# Side-chain substitutions in a minibinder against a bacterial four-helix bundle protein

The target, a four-helix bundle protein from bacteria: MTLPNTPEAKVIRNQITKSGTSVEANYREGNRARSKADFKNKIKICESEASETQYWLEVIVEANWLSREKVKPEHGECSELRAIFTSIGKKF

The starting design, a 92-residue minibinder: QSALEDLIDFVLEGADRAANASASSSGRIKANALALDVLLSFEGGDDRRGRRDVRRAIRIYRRMLRRARRSGDRAFAADVRRAIRILRRLLR

Backbone model:
Amino acid sequence: MTLPNTPEAKVIRNQITKSGTSVEANYREGNRARSKADFKNKIKICESEASETQYWLEVIVEANWLSREKVKPEHGECSELRAIFTSIGKKF
Amino acid sequence: QSALEDLIDFVLEGADRAANASASSSGRIKANALALDVLLSFEGGDDRRGRRDVRRAIRIYRRMLRRARRSGDRAFAADVRRAIRILRRLLR
Repeated sequence: MTLPNTPEAKVIRNQITKSGTSVEANYREGNRARSKADFKNKIKICESEASETQYWLEVIVEANWLSREKVKPEHGECSELRAIFTSIGKKF
Repeated sequence: QSALEDLIDFVLEGADRAANASASSSGRIKANALALDVLLSFEGGDDRRGRRDVRRAIRIYRRMLRRARRSGDRAFAADVRRAIRILRRLLR
């Protein structure tokens, strides 16, 4: 996914990378959880980070840096991840 | 060994990879989280919800399989196919 080479776009790209890698890191920490409550908390963080990634994708479209069609696949992936993490959290 | 026991093994193997893999991908996290979500439905004792969640998960895994094949990720594609086979046995 290619963004304009401006300071504003660079910040958003960095935020997407940060929130995306944070989902992975928190899911990994959840697998090492000492308690059910700790695991559930890590899953809530995963959900929140996936939502943040999705938000920045929406900002990219609103800024007209990429079309909705180009962003749609990653946006859909974020929606599916959010739904999965929400479901795990409710069942746990 | 039963399909449910195979699903447990799949979840635990995926969790171990998430904890240790240097070449982590969001696809592998999603695949593991989706398997855990299904497993939790069956541990709740509601077979109808469990079967509904299995059918939904198979649809998601099939999209993941297509993506893995397009990108040439043979190891991930094999893992996703195994997950699909396990889930189809749960529907029988």

The site on the target was largely helical. Tyr27, Phe39, Leu81, Ile84, Ile88 and Phe92 offered nonpolar surface, while Glu24, Asn31, Glu77, Glu80, Ser87 and Lys91 offered polar groups. The binder's second helix made most of the starting contacts, supported by its first and third.

All structures and effects here were computed rather than measured, with each effect judged by comparing modelled interfaces. Every variant was built on the incumbent, the best design up to that point, and substituted positions always belong to the binder.

## Tryptophan in place of Asn32

Tryptophan in place of Asn32, on the second helix, gave a predicted loss. The asparagine had both rested against the target's Tyr27 and hydrogen-bonded to it. The indole touched Tyr27 and Asn31 but made no such bond, and the binder's Ala33 lost contact with Tyr27. Bulk was apparently a poor exchange for a small polar partner.

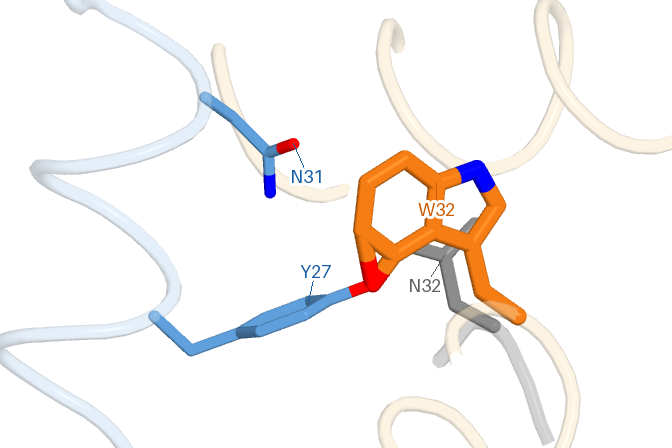
Tryptophan in place of Asn32 beside Tyr27 and Asn31, with the old side chain gray, the new one orange and the target's residues blue. Each close-up shows one of several predicted models, with close polar atoms joined by dashes; the text follows the consensus of the predictions, so the two can differ.

## Proline, glutamine and lysine in place of Ala18, Leu34 and Asp37

With proline in place of Ala18, glutamine in place of Leu34 and lysine in place of Asp37, predicted affinity was far lower. The binder could not be placed reliably. Any of the three might have contributed: proline disrupts helices, glutamine brought polarity to a contact with the target's Ile84, and lysine reversed a charge that had paired with the target's Lys91.

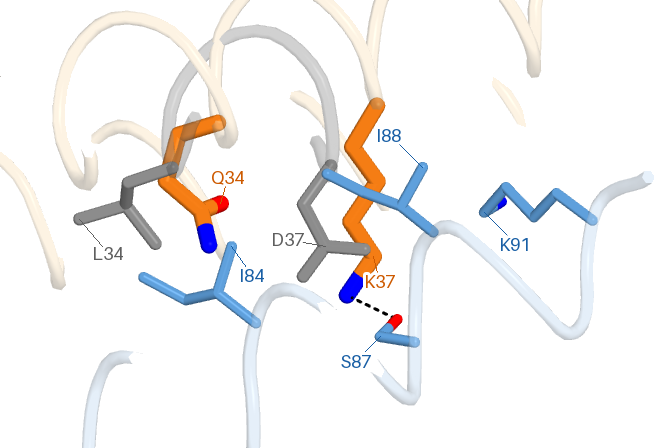
Lysine in place of Asp37 and glutamine in place of Leu34, with the target's Ile84, Ser87, Ile88 and Lys91.

## Phenylalanine, alanine and tyrosine in place of Leu40, Ser41 and Arg63

Phenylalanine in place of Leu40, alanine in place of Ser41 and tyrosine in place of Arg63 were predicted to destabilize the complex severely, leaving its arrangement uncertain. The variant gave up the hydroxyl that bonded to the target's Lys91 and the charge that paired with its Glu80. A rigid ring may also have fitted poorly where leucine had met the target's Ile88, Lys91 and Phe92.

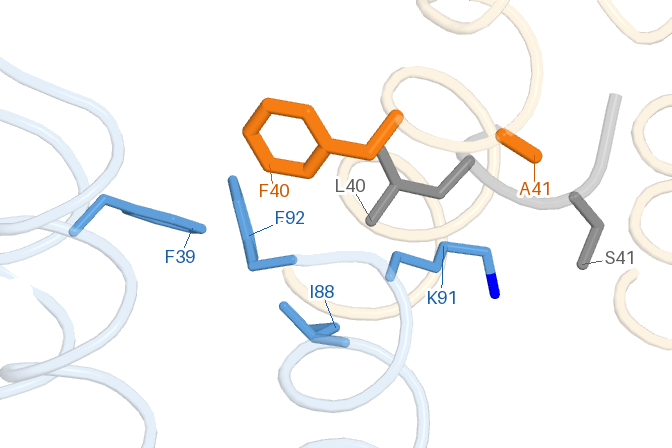
Phenylalanine in place of Leu40 and alanine in place of Ser41, with the target's Phe39, Ile88, Lys91 and Phe92.

## Aspartate and phenylalanine in place of Asn32 and Asp37

A large predicted loss followed from aspartate in place of Asn32 and phenylalanine in place of Asp37. No dependable binding mode emerged. Aspartate kept the size of the residue beside the target's Tyr27, whereas phenylalanine added bulk and could not reproduce the polar bonds to the target's Ser87 and Lys91. Their effects could not be separated.

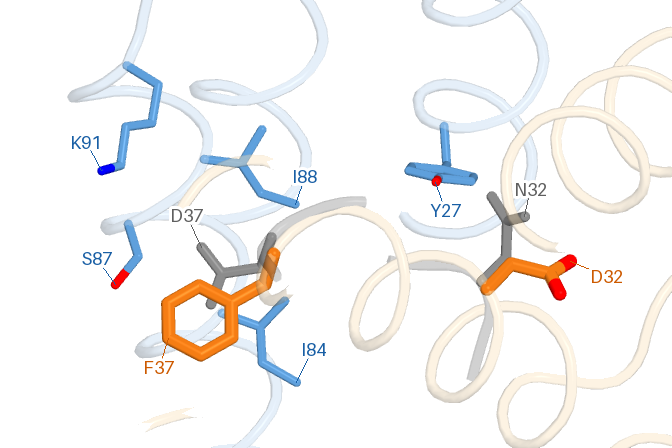
Phenylalanine in place of Asp37 and aspartate in place of Asn32, with the target's Tyr27, Ser87, Ile88 and Lys91.

## Serine, arginine and serine in place of Ala33, Leu34 and Asp37

The modelled interface deteriorated sharply with serine in place of Ala33, arginine in place of Leu34 and serine in place of Asp37. The binder's position was again unresolved. Polar groups had replaced nonpolar ones facing the target's Tyr27 and Ile84, where shedding water would probably be costly, and the charge opposite its Lys91 had been removed.

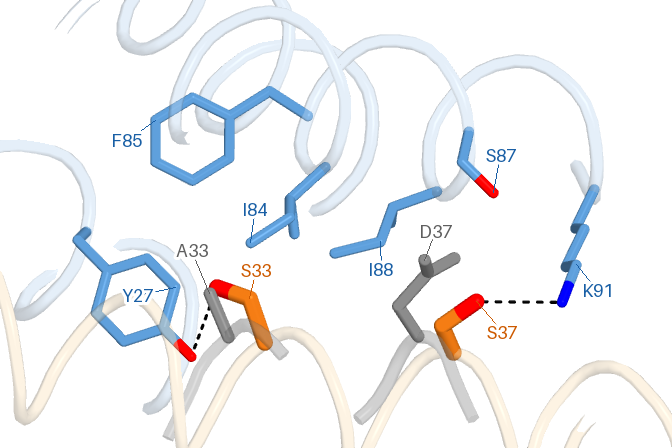
Serine in place of both Ala33 and Asp37, with the target's Tyr27, Ile84, Ser87, Ile88 and Lys91.

## Isoleucine in place of Ala18

Isoleucine in place of Ala18, on the first helix, gave a predicted gain and became the incumbent. Alanine had only grazed the target's Tyr27, Arg28 and Asn31. Isoleucine packed against Tyr27, and backbone hydrogen bonds to Arg28 appeared at binder positions 18 and 21. The larger side chain probably filled space that a methyl group could not.

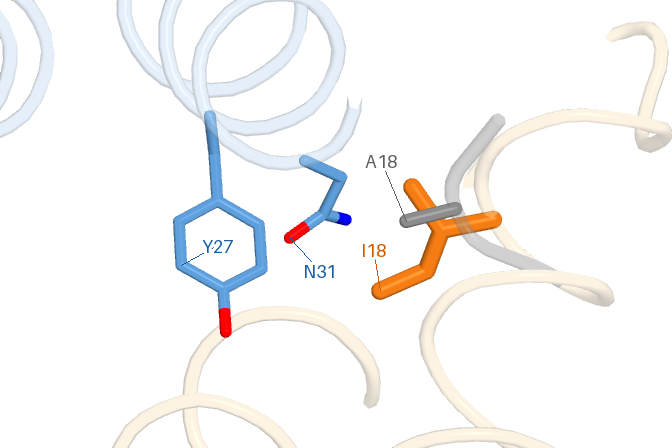
Isoleucine in place of Ala18, with the target's Tyr27 and Asn31.

## Asparagine, tryptophan and leucine in place of Ala15, Leu36 and Asp37

Asparagine in place of Ala15, tryptophan in place of Leu36 and leucine in place of Asp37 were together expected to enhance affinity, and all were carried forward. The new asparagine and tryptophan both hydrogen-bonded to the target's Asn31, and the tryptophan kept contact with its Phe39, though not Ile88. Leucine traded the aspartate's polar bonds for packing against the target's Ser87, Ile88 and Lys91, showing that an acid at position 37 was dispensable in this setting.

Elsewhere, the binder's Ser24 and Arg56 gained hydrogen bonds to the target's Glu24 and Ser87, respectively, while Leu40 lost touch with Ile88. No single substitution could be credited.

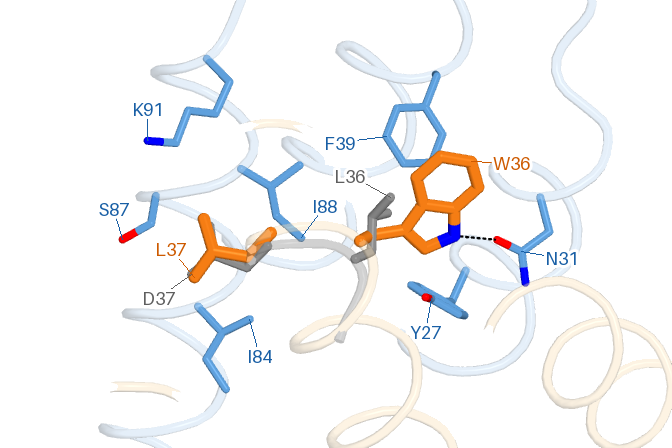
Leucine in place of Asp37 and tryptophan in place of Leu36, with the target's Asn31, Phe39, Ser87, Ile88 and Lys91.

## Glycine and valine in place of Leu37 and Ile60

Predicted affinity was much lower with glycine in place of Leu37 and valine in place of Ile60. The complex had no trustworthy geometry. Glycine removed the side chain covering the target's Ser87, Ile88 and Lys91 and may have loosened the second helix, while valine shortened a third-helix residue that had reached the target's Glu80.

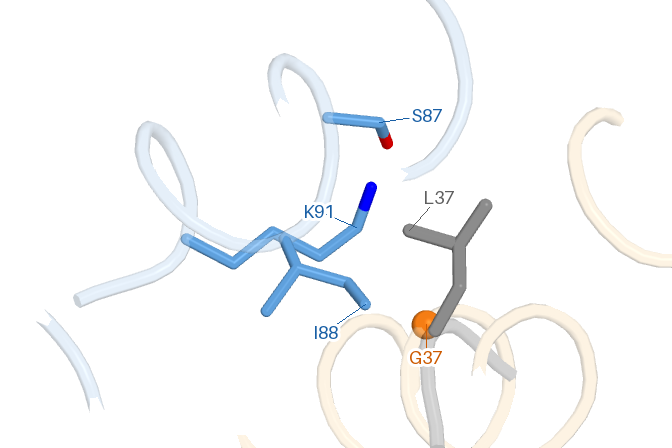
Glycine in place of Leu37, with the target's Ser87, Ile88 and Lys91.

## Lysine, arginine and proline in place of Ile29, Lys30 and Arg63

Lysine in place of Ile29, arginine in place of Lys30 and proline in place of Arg63 produced a steep predicted loss, with no reliable docking. A charge had replaced nonpolar packing against the target's Glu24 and Tyr27. Arginine preserved the charge facing the target's Glu77 and Glu80 but altered its shape. Proline removed a salt bridge to Glu80 and could have distorted the third helix.

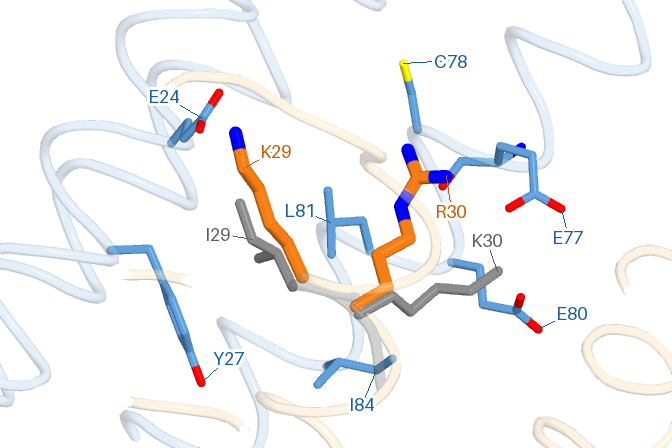
Arginine in place of Lys30 and lysine in place of Ile29, laid onto the earlier design's pose, with the target's Glu24, Tyr27, Glu77 and Glu80.

## Glutamate in place of Gly27 and Ala75

Glutamate in place of both Gly27 and Ala75 was expected to reduce affinity. Neither original residue had touched the target consistently, and position 75, on the fourth helix, still did not. The binder's new Glu27, however, lay near the target's Glu77, suggesting repulsion. The binder's Ser24 also rearranged its contacts with the target's Glu24.

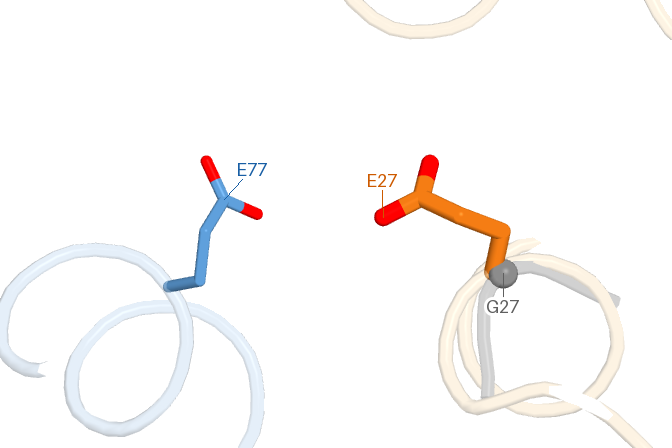
Glutamate in place of Gly27, with the target's Glu77.

## Isoleucine and valine in place of Ala33 and Arg56

Isoleucine in place of Ala33 and valine in place of Arg56 were predicted to destabilize the complex greatly. Where the binder sat became uncertain. Alanine had lain close enough to the target's Tyr27 for packing and a backbone hydrogen bond, so a branched side chain may have been too large. Valine also forfeited the arginine's bond to the target's Ser87.

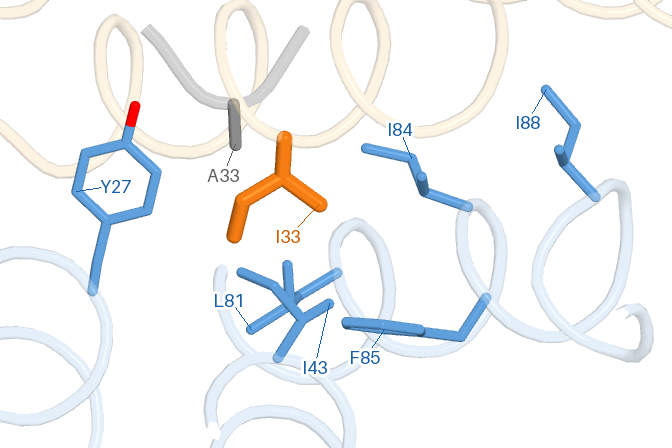
Isoleucine in place of Ala33, with the target's Tyr27, Leu81, Ile84, Phe85 and Ile88.

## Leucine in place of Ile18 and Ile60, and methionine in place of Arg63

With leucine in place of both Ile18 and Ile60, and methionine in place of Arg63, the modelled interface deteriorated. Leu18 still reached the target's Tyr27 but no longer its Arg28. Leu60 lost the target's Glu80, and methionine merely brushed that acid where arginine had formed a salt bridge. Hydrogen bonds from the binder's Ser24 and Arg56 disappeared too. Both altered branching and lost charge may have mattered.

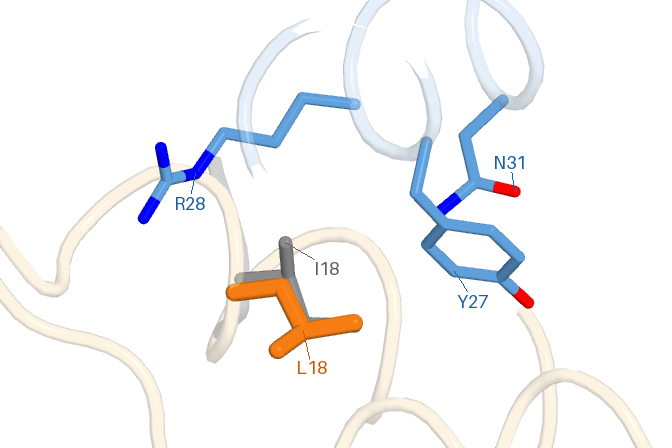
Leucine in place of Ile18, with the target's Tyr27, Arg28 and Asn31.

## Leucine in place of Arg56

Leucine in place of Arg56, on the third helix, lowered predicted affinity. Arginine had hydrogen-bonded to the target's Ser87, whereas leucine made no lasting contact. New packing between the binder's Ser24 and the target's Glu24 did not compensate. The position appeared to need a long side chain with a polar tip.

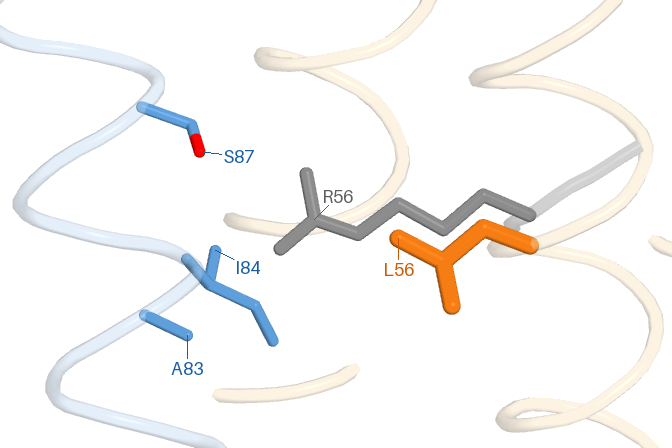
Leucine in place of Arg56, with the target's Ala83, Ile84 and Ser87.

## Isoleucine and asparagine in place of Leu34 and Arg56

Isoleucine in place of Leu34 and asparagine in place of Arg56 led to a large predicted loss. Isoleucine still touched the target's Ile84, but asparagine, though polar, seemed too short to reach its Ser87. The binder's Trp36 lost its bond to the target's Asn31, and a bond to the target's Arg28 passed from Ala21 to Ser24. These changes did not fully explain the size of the loss.

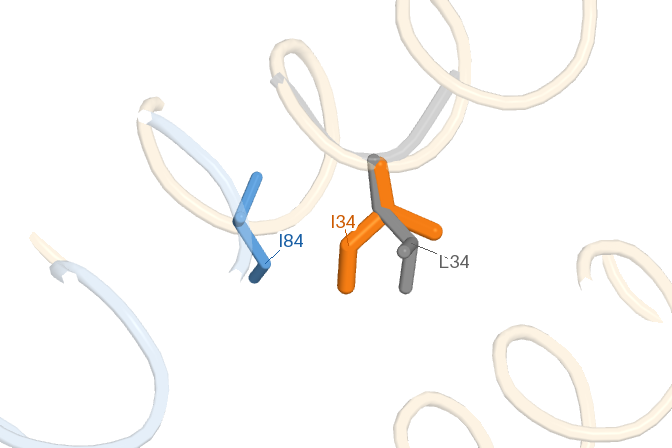
Isoleucine in place of Leu34, with the target's Ile84.

## Aspartate and glutamate in place of Asn32 and Arg49

Aspartate in place of Asn32 and glutamate in place of Arg49 were predicted to stabilize the complex, making this the new incumbent. Asp32 kept the contacts with the target's Tyr27, added a backbone hydrogen bond to it and also bonded to the target's Asn31. On the third helix, Arg49 had held a positive charge near the target's Lys91, and glutamate turned that likely repulsion into a salt bridge.

The binder's Asn15 now engaged the target's Arg28 and its Ile18 reached Glu24, although earlier hydrogen bonds from binder residues 18, 21 and 24 were lost. Either substitution could have driven the gain. The earlier loss with Asp32 thus probably owed more to the accompanying Phe37, though the surrounding sequence had also changed.

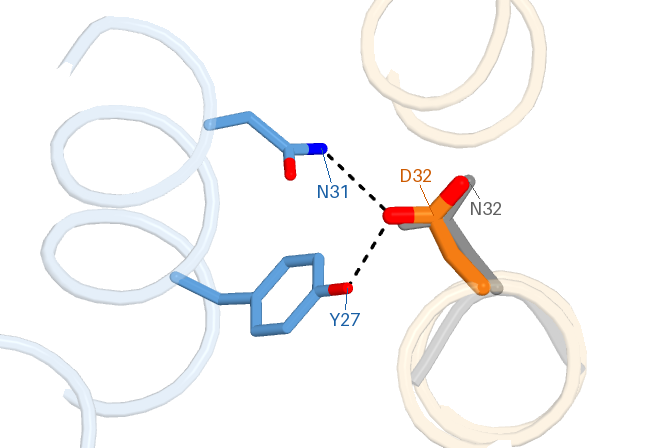
Aspartate in place of Asn32, with the target's Tyr27 and Asn31.

## Leucine in place of Asn15

Leucine in place of Asn15 was expected to reduce affinity greatly. The amide had hydrogen-bonded to the target's Asn31 and to the backbone of its Arg28, while leucine merely rested against Asn31. The binder's Asp32 lost its own bond to Asn31, and Ile29 and Lys30 lost some packing. Asn15 therefore seemed to anchor a polar network that a similarly sized hydrocarbon could not sustain.

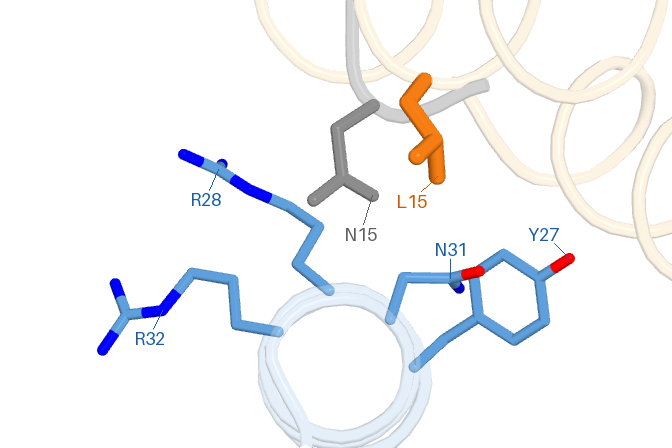
Leucine in place of Asn15, with the target's Tyr27, Arg28, Asn31 and Arg32.

## Aspartate in place of Glu43

Aspartate in place of Glu43, on the second helix, gave a predicted loss. The salt bridge to the target's Lys36 survived, and the binder's Trp36 gained contact with the target's Tyr27. However, the binder's Asp32 lost hydrogen bonds to Tyr27 and Asn31, and Arg56 lost its bond to Ser87. The shorter acid may have shifted the binder, but the local contact alone did not explain the result.

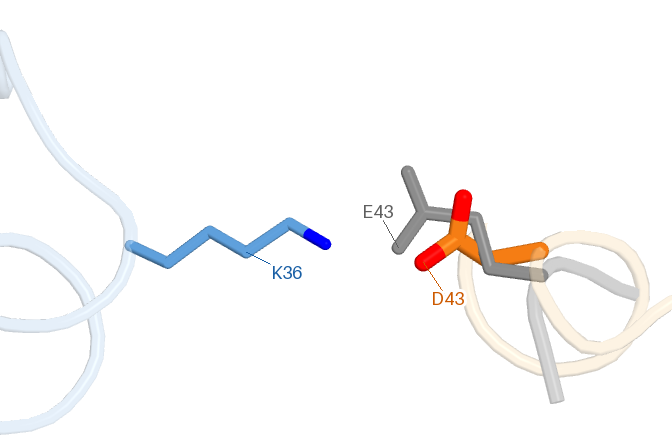
Aspartate in place of Glu43, with the target's Lys36.

## The resulting design and the target's preferences

The best design carried Asn15, Ile18, Asp32, Trp36, Leu37 and Glu49. Its interface was confidently modelled, and its predicted affinity was far higher than that of the starting design.

Its sequence: QSALEDLIDFVLEGNDRIANASASSSGRIKADALAWLVLLSFEGGDDREGRRDVRRAIRIYRRMLRRARRSGDRAFAADVRRAIRILRRLLR

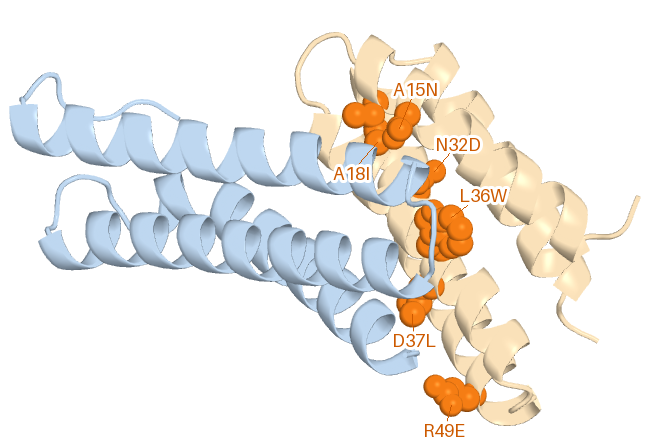
The whole final complex, with the target pale blue, the binder pale orange and the side chains that differ from the start as orange spheres.

The predictions favored a nonpolar face on the binder's second helix, with Ile29 and a small Ala33 against the target's Tyr27 and Phe85, Leu34 on its Ile84, and Leu37 and Leu40 along the stretch from Ser87 to Phe92. Ile18 extended the cover over Tyr27. Around the target's Asn31, they favored hydrogen-bonding side chains: asparagine at binder position 15, aspartate at 32 and tryptophan at 36.

The favored charges complemented the target's. The binder's Lys30, Arg63 and Arg67 faced the acidic Glu77 and Glu80, its Glu49 and Asp53 faced Lys91, and its Glu43 met Lys36, while the long Arg56 reached Ser87.

Single substitutions argued against leucine at binder positions 15 and 56, tryptophan at 32 and a shorter acid at 43. Less certainly, because the evidence came from combined changes, the predictions disfavored helical prolines, like charges near the target's Glu77 or Lys91, bulk at binder position 33, and polar or missing side chains on the nonpolar face.